# Side-chain edits to a minibinder against an LprI-domain protein

A binder at this site has to cover a helical surface where aliphatic side chains lie among hydroxyl groups, charged residues and an adjoining loop. The chemical problem is to shield the nonpolar atoms from water without leaving polar groups buried and unpaired. The target was a lysozyme inhibitor LprI N-terminal domain-containing protein from Hyphomicrobiales.

Target sequence: MMPRRAILTMVTAIALASASGAAWAGDYAPLNCHKASSPAEKTICSSYPLGQSEARMATLFSVATSLVAMGQRGDIQDAQRNWLASRDACGKDIGCLDAAYQRRIGALNNVIANIASHGPY

The 77-residue starting minibinder: GLSPKEMYEIIKKYAIKTLKKYVKANGKSKGAKKAAKLQLKELLEELSEYQGYNPKPEGYSEEELEEMFKEIESDDD

Predicted complex (target, then binder):
């Protein structure tokens, strides 16, 4: 008449929740200022220098993802997603946001420069 | 592999496409288009430096930048 332990029920259900990543979210740039919602996004949309940085970053991101093979494109997109989280963590801090953009622009420039300088195959 | 010229033309094509998307997403204000043209100019100048292929050694004028945006302003898009 001892109660049974039902400890194992929780272990198996967590794995296969969403393989529905087939719906590409894809576009991590450019920021759409008509839909800006976070403090960082609103600050970027109200700042001309940060808007210039967004335009530059979005361009480099589009170029980089267009020039590389699919596996490398996925890595660039993952890095973009992680960077967006870091950018948004700046909140309204203009200096933090500017530094975040310069870091990402630098990283994307390196990808493109490497492709451009190795050129011929 | 891509030649320096092919790299330049592809990068220019995608830069213009993306910067037009940026202008649409950030309003039709004169400031957004001005920012987009400046970024296109700076990108193409940097690219020429790194690739050793420079089709515009004199640089791009404001009129030339505006013309590049008009060439891709087809309403069929």
């Amino acid at each position: 008449m001892m109660p049974r332990r039902a400890i194992l029920t929780m272990v198996t259900a967590i794995a296969l929740a969403s393989a529905s990543g087939a719906a590409w979210a894809g576009d991590y740039a450019p920021l759409n200022c008509h839909k800006a919602s976070s403090p960082a996004e609103k600050t970027i949309c109200s700042s001309y220098p940060l808007g210039q940085s967004e335009a530059r970053m979005a361009t480099l991101f589009s170029v980089a993802t267009s020039l590389v093979a699919m596996g490398q494109r996925g890595d660039i997109q993952d890095a973009q997603r992680n960077w967006l989280a870091s950018r948004d963590a700046c909140g309204k801090d203009i200096g933090c946001l500017d530094a975040a953009y310069q870091r990402r622009i630098g990283a994307l420039n390196n990808v493109i420069a490497n492709i451009a300088s190795h050129g011929p195959y | 592999g891509l030649s320096p010229k092919e790299m330049y033309e592809i990068i220019k094509k995608y830069a213009i496409k993306t910067l037009k998307k940026y202008v649409k997403a950030n309003g039709k204000s004169k400031g957004a288009k001005k920012a987009a043209k400046l970024q296109l100019k700076e990108l193409l100048e940097e690219l020429s430096e790194y690739q050793g292929y420079n089709p515009k050694p004199e640089g791009y004028s404001e009129e030339e930048l505006e013309e590049m945006f008009k060439e891709i302003e087809s309403d069929d898009d």

All structures and changes in binding described here were computed, and none was measured experimentally. Each variant was made from the best design so far, called the template, and compared with it.

## Y14K

Binder Y14, in helix 1, rested against target S66. With lysine there, predicted affinity was higher, and the variant became the template. K14 reached target S62 and V63 as well as S66, and its flexible chain may have fitted this surface more easily than the bulky phenol.

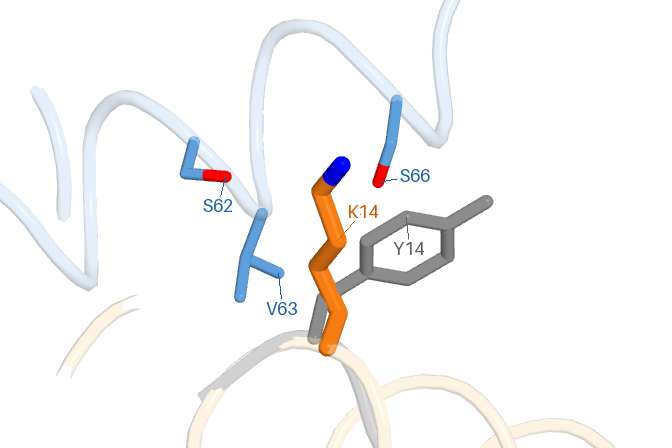
Y14K, with the old side chain in gray, the new one in orange and target S62, V63 and S66 in blue. Only one of the repeated predictions is pictured each time, with dashes for its possible hydrogen bonds; the discussion ignores those that don't recur across predictions.

## A35I

In binder helix 2, isoleucine replaced A35, which touched target Q52. Predicted affinity rose, and the edit was kept. I35 lay against target Y48, G51 and Q52, probably covering surface that a methyl group could not reach.

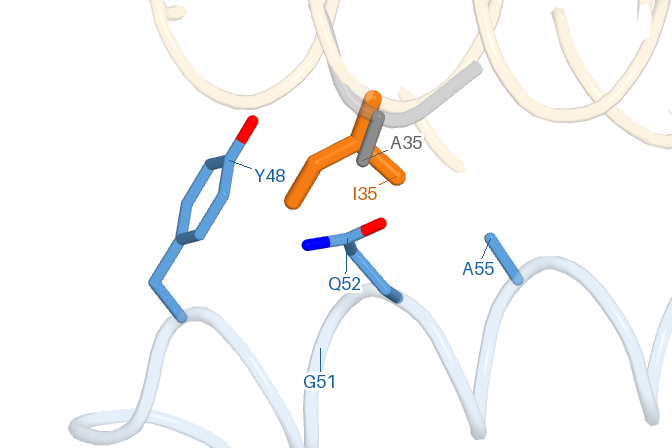
A35I beside target Y48, G51, Q52 and A55.

## L19T, E42Y and Y50I

These edits replaced binder L19, against target A55, and two helix 2 residues: E42, salt-bridged to target R56, and Y50, against target A113. Predicted affinity was far lower, and the template stayed. The binder could not be placed reliably. Losing a charge pair while shrinking two nonpolar side chains was a plausible cause, but no single edit could be blamed.

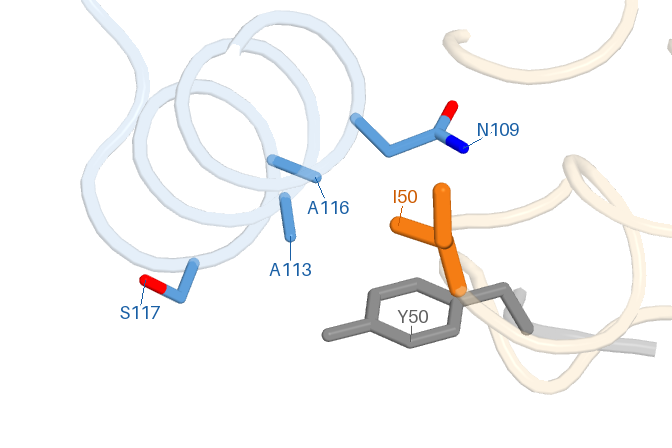
Y50I with target N109, A113, A116 and S117.

## I11A

Binder I11, contacting target V63 and L67 from helix 1, was trimmed to alanine. The variant had higher predicted affinity and was carried forward. A11 retained only target V63. Binder I10 gained target L67 and binder Q39 gained target A55, while binder T18, L19 and I35 lost contacts. The smaller residue may have let the helices settle differently.

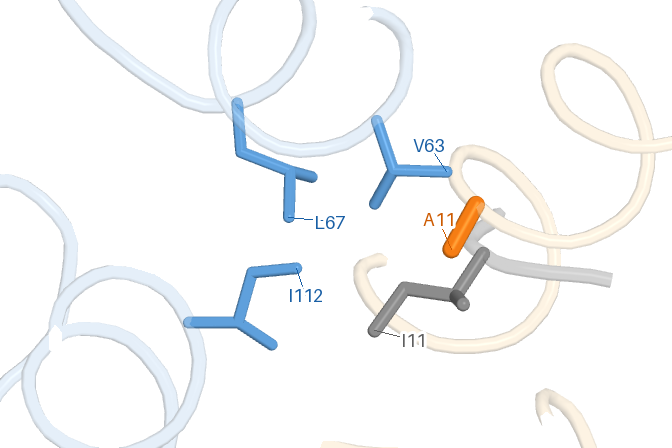
I11A near target V63, L67 and I112.

## M7Y

Early in helix 1, binder M7 lay on target L67, I115 and A116. Tyrosine lowered predicted affinity and was dropped. Y7 kept target L67 and I115 but traded A116 for P120, suggesting that a rigid ring followed this nonpolar patch less well than an aliphatic chain.

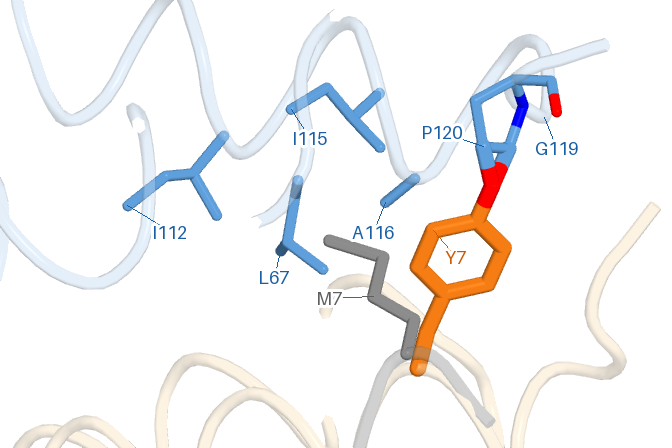
M7Y among target L67, I112, I115, A116, G119 and P120.

## L43D

Aspartate replaced binder L43, a helix 2 residue that only grazed target T59, L60 and V63. Predicted affinity fell sharply, so leucine stayed. D43 hydrogen-bonded to target T59, but binder M7, I10 and K14 lost contacts. The bond probably could not repay the cost of stripping water from a carboxylate in largely nonpolar surroundings.

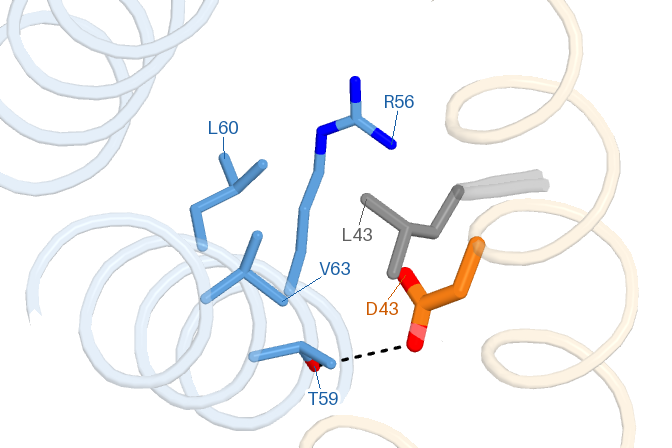
L43D facing target R56, T59, L60 and V63.

## Q39Y

Binder Q39, in helix 2, sat against target A55 and R56. Tyrosine gave much lower predicted affinity and was not kept. Y39 contacted target R56 and T59, while binder E46 lost its salt bridge to R56 and binder K24 its backbone hydrogen bond to target H34. On this template, accommodating the ring may have disturbed those polar links.

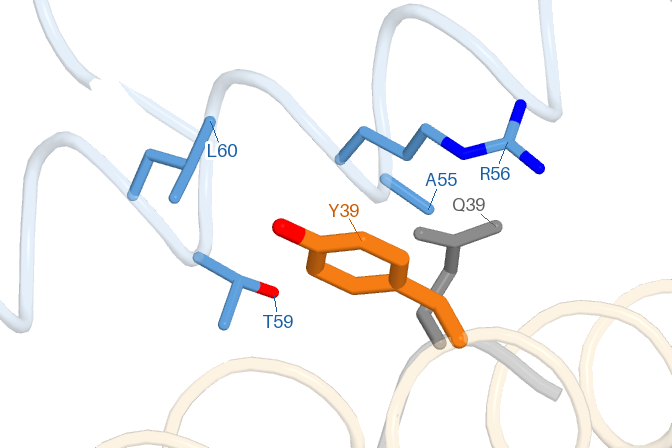
Q39Y with target A55, R56, T59 and L60, the old binder overlaid on the new pose.

## K14H

Binder K14, spanning target S62, V63 and S66, became histidine. Predicted affinity was essentially unchanged, and lysine remained. H14 touched only target S66, as tyrosine had. Lysine's wider reach therefore did not explain its earlier gain, which may have come from removing the larger ring.

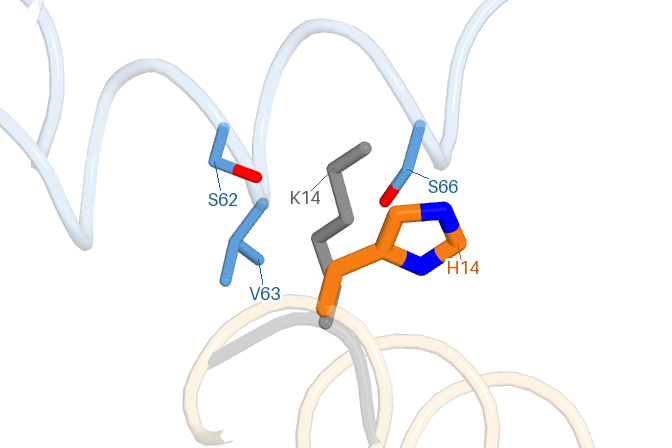
K14H alongside target S62, V63 and S66.

## M7I, A25Q and I35R

Before these edits, binder M7 touched target L67, I115 and A116, binder A25 met target N32 and C33, and binder I35 lay on target Y48 and Q52. The combination had lower predicted affinity and was set aside.

I7 retained only target L67. Q25 preserved alanine's contacts, including the backbone hydrogen bond with target C33, and R35 added target G51. Reduced packing at position 7 or the new charge at 35 could have contributed, but their effects were not separated.

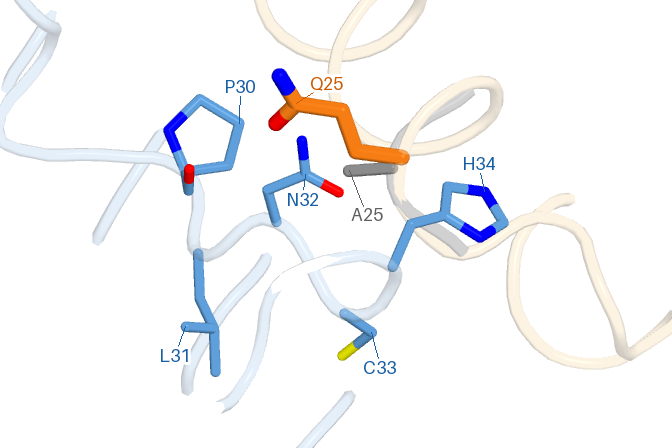
A25Q beside target P30, L31, N32, C33 and H34.

## K34W

Tryptophan replaced binder K34, which brushed target Y48 from helix 2. Predicted affinity dropped, and the template was retained. W34 made only glancing contact with target Q52, so the contacts offered no clear explanation.

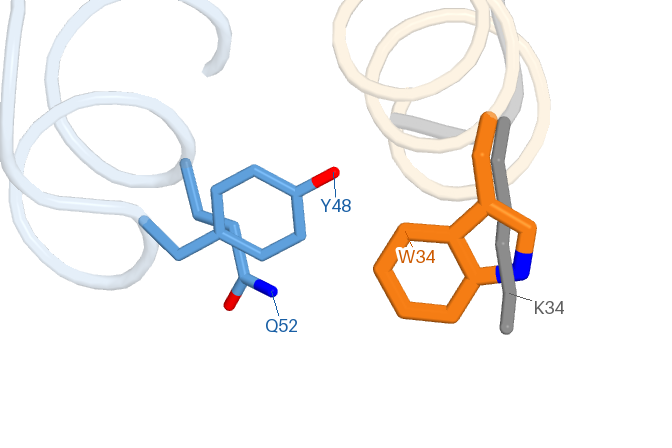
K34W near target Y48 and Q52.

## A15E

Binder A15, in helix 1, lightly touched target T59 and V63. With glutamate, predicted affinity was far lower, and the edit was discarded. No dependable binding arrangement emerged. The longer, charged side chain probably lacked room between the helices.

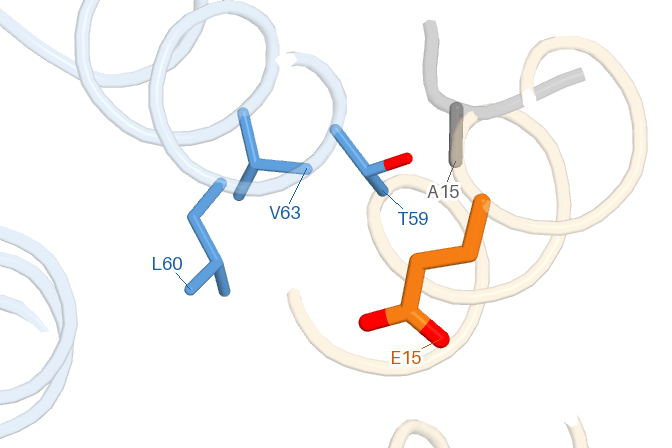
A15E with target T59, L60 and V63.

## Y22D

From helix 1, binder Y22 leaned on target P30 and A55 and hydrogen-bonded to the backbone of target G51. Aspartate brought a large fall in predicted affinity, so tyrosine stayed. D22 kept only target P30, and appeared too short to bridge the target's loop and helix.

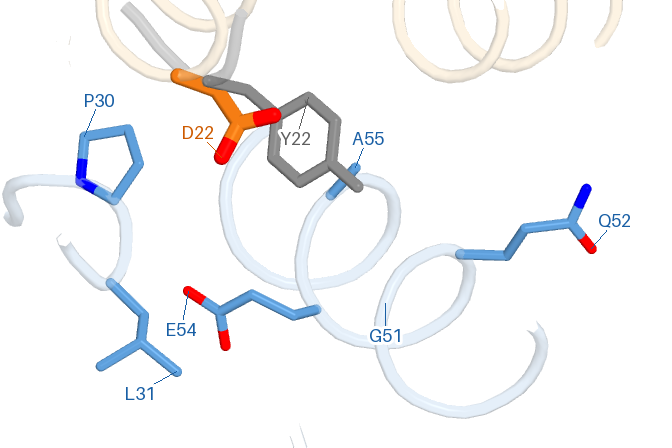
Y22D among target P30, L31, G51, Q52, E54 and A55.

## A15W

Binder A15, just in reach of target T59 and V63, was changed to tryptophan. Predicted affinity fell steeply, and alanine was retained. As with glutamate, the complex could not be modelled with confidence. The same result from a neutral ring and a charged chain pointed to size as a shared problem.

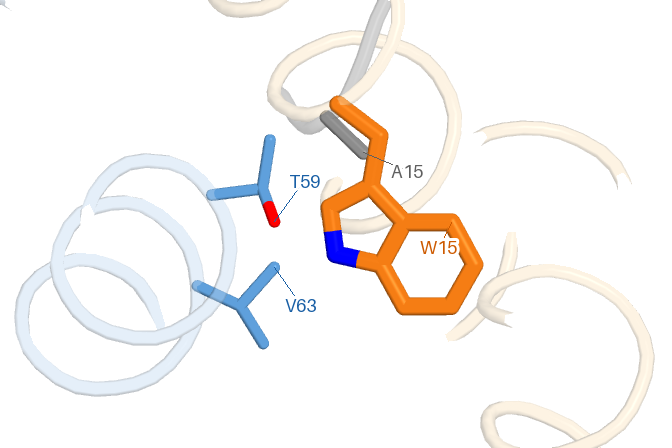
A15W opposite target T59 and V63.

## G31E, L38E and Q51L

Three binder helix 2 residues with marginal contacts were edited together: G31 near target Y48, L38 near target Q52, and Q51 near target A116. Predicted affinity was higher, and all three edits entered the template.

E31 rested on target Y48, E38 hydrogen-bonded to target Y48 and Q52, and L51 skimmed target L67, I112 and A116. Among other shifts, binder M7 lost target I115 and A116. The new hydrogen bonds may have helped, as might replacing a helical glycine, but no edit was tested alone.

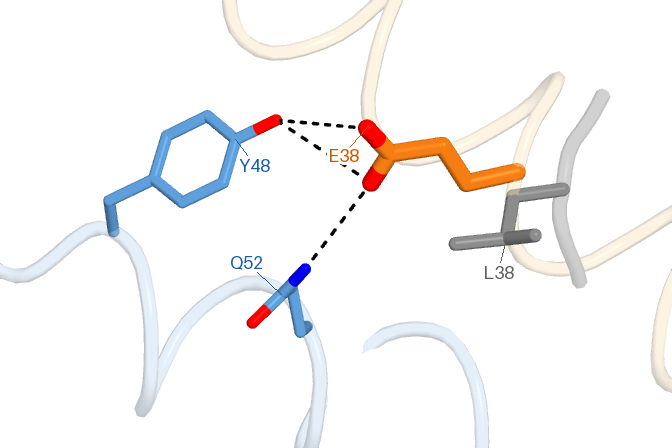
L38E with target Y48 and Q52.

## A15S

Serine added a hydroxyl to binder A15, next to target T59 and V63. Predicted affinity was lower, and the edit was left out. S15 still grazed both residues, but binder K14, T18 and N26 lost contacts. Even a small polar addition seemed unwelcome here, though it cost less than the large side chains had.

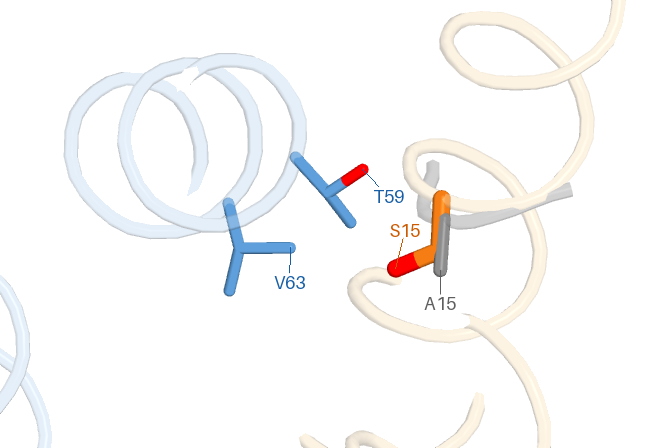
A15S next to target T59 and V63.

## M7L

Binder M7, now touching only target L67, was replaced by leucine. Predicted affinity held about level, and methionine stayed. L7 contacted target I115 instead, while binder L51 took up target L67 and binder L47 met target I112. The aliphatic residues appeared able to share this patch in more than one way.

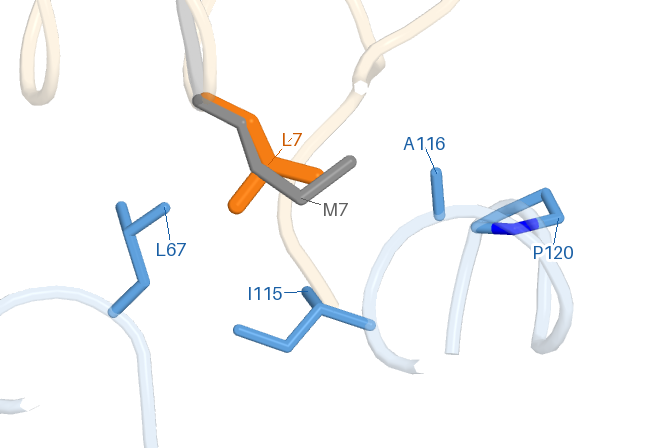
M7L near target L67, I115, A116 and P120.

## T18R

Binder T18, in helix 1, nestled against target A58, T59 and S62 and hydrogen-bonded to S62. Arginine left predicted affinity much lower and was not adopted. R18 kept those neighbors without the hydrogen bond, and binder K14 lost target S62 and V63. The spot probably suited a compact hydroxyl-bearing residue better than a long cation.

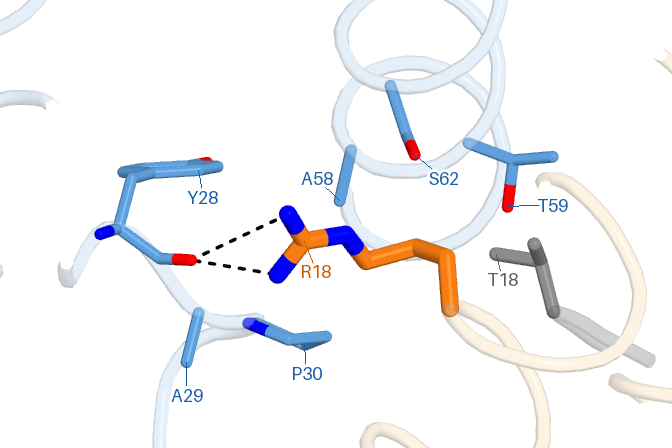
T18R with target Y28, A29, P30, A58, T59 and S62.

## N26G

Glycine replaced binder N26, which met target C33 at the end of helix 1. Predicted affinity was far lower, so asparagine remained. G26 only brushed target H34, and binder K24 lost its backbone hydrogen bond to that residue. Removing the side chain and freeing the backbone may have loosened the hold on the loop.

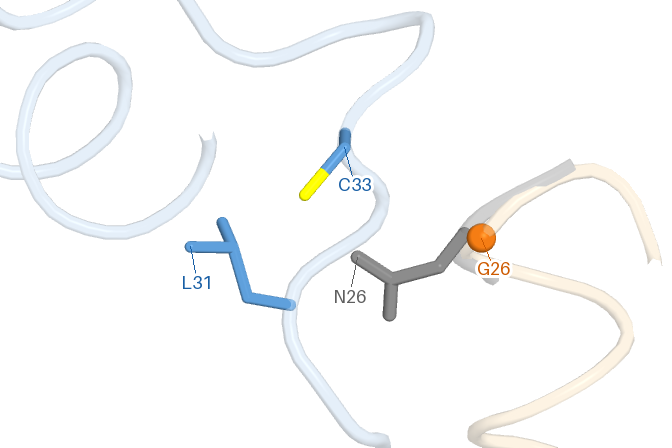
N26G beside target L31 and C33.

## Q39Y with E31, E38 and L51 present

On this template, binder Q39 lay against target R56 and hydrogen-bonded to it. Substituting tyrosine left predicted affinity about the same, and glutamine was kept. Y39 touched target A55, R56 and T59, and binder E38 lost its hydrogen bond to target Y48. This time the links from binder E46 to target R56 and binder K24 to target H34 survived, which may explain why the earlier penalty did not recur.

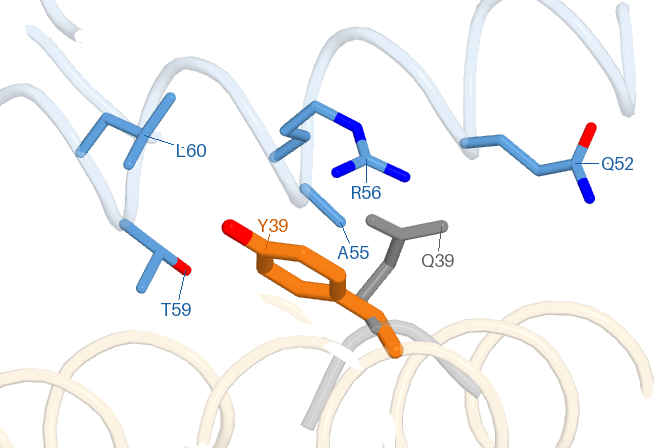
Q39Y among target Q52, A55, R56, T59 and L60.

## The resulting design and the target's preferences

The best design carried I11A, Y14K, G31E, A35I, L38E and Q51L. Its predicted affinity was far higher than the starting design's, and its interface was modelled with confidence.

Final sequence: GLSPKEMYEIAKKKAIKTLKKYVKANGKSKEAKKIAKEQLKELLEELSEYLGYNPKPEGYSEEELEEMFKEIESDDD

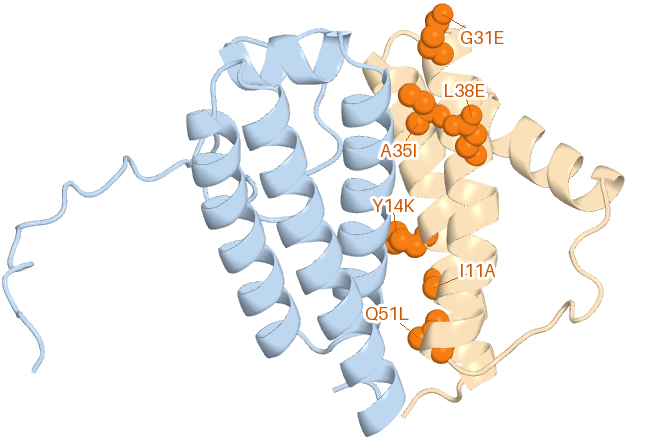
The final complex, with the target pale blue, the binder pale orange and side chains that differ from the start as orange spheres.

Along binder helix 1, the predictions favored small residues facing target V63, with alanine at 11 and especially at 15. Methionine or leucine suited position 7, near target L67 and I115, and lysine or histidine suited 14. Farther along, they favored threonine at 18 bonding to target S62, tyrosine at 22 spanning target P30 and G51, and asparagine at 26, beside the binder's backbone bonds to target C33 and H34.

On helix 2, they favored isoleucine at 35 against target Y48 and Q52, and leucine at 43 against target T59 and L60. Binder E31, E38 and L51 were supported only as a group. Binder E42 and E46 formed salt bridges with target R56, and binder Y50 met target N109 and I112, though none of these was edited alone.

The predictions argued against bulk or polarity at binder position 15, a carboxylate at 43, arginine at 18, shortening 22 or 26, and large aromatic rings at 7, 14 or 34. Tyrosine at 39 was neutral or very costly depending on the template, so glutamine was the safer choice there.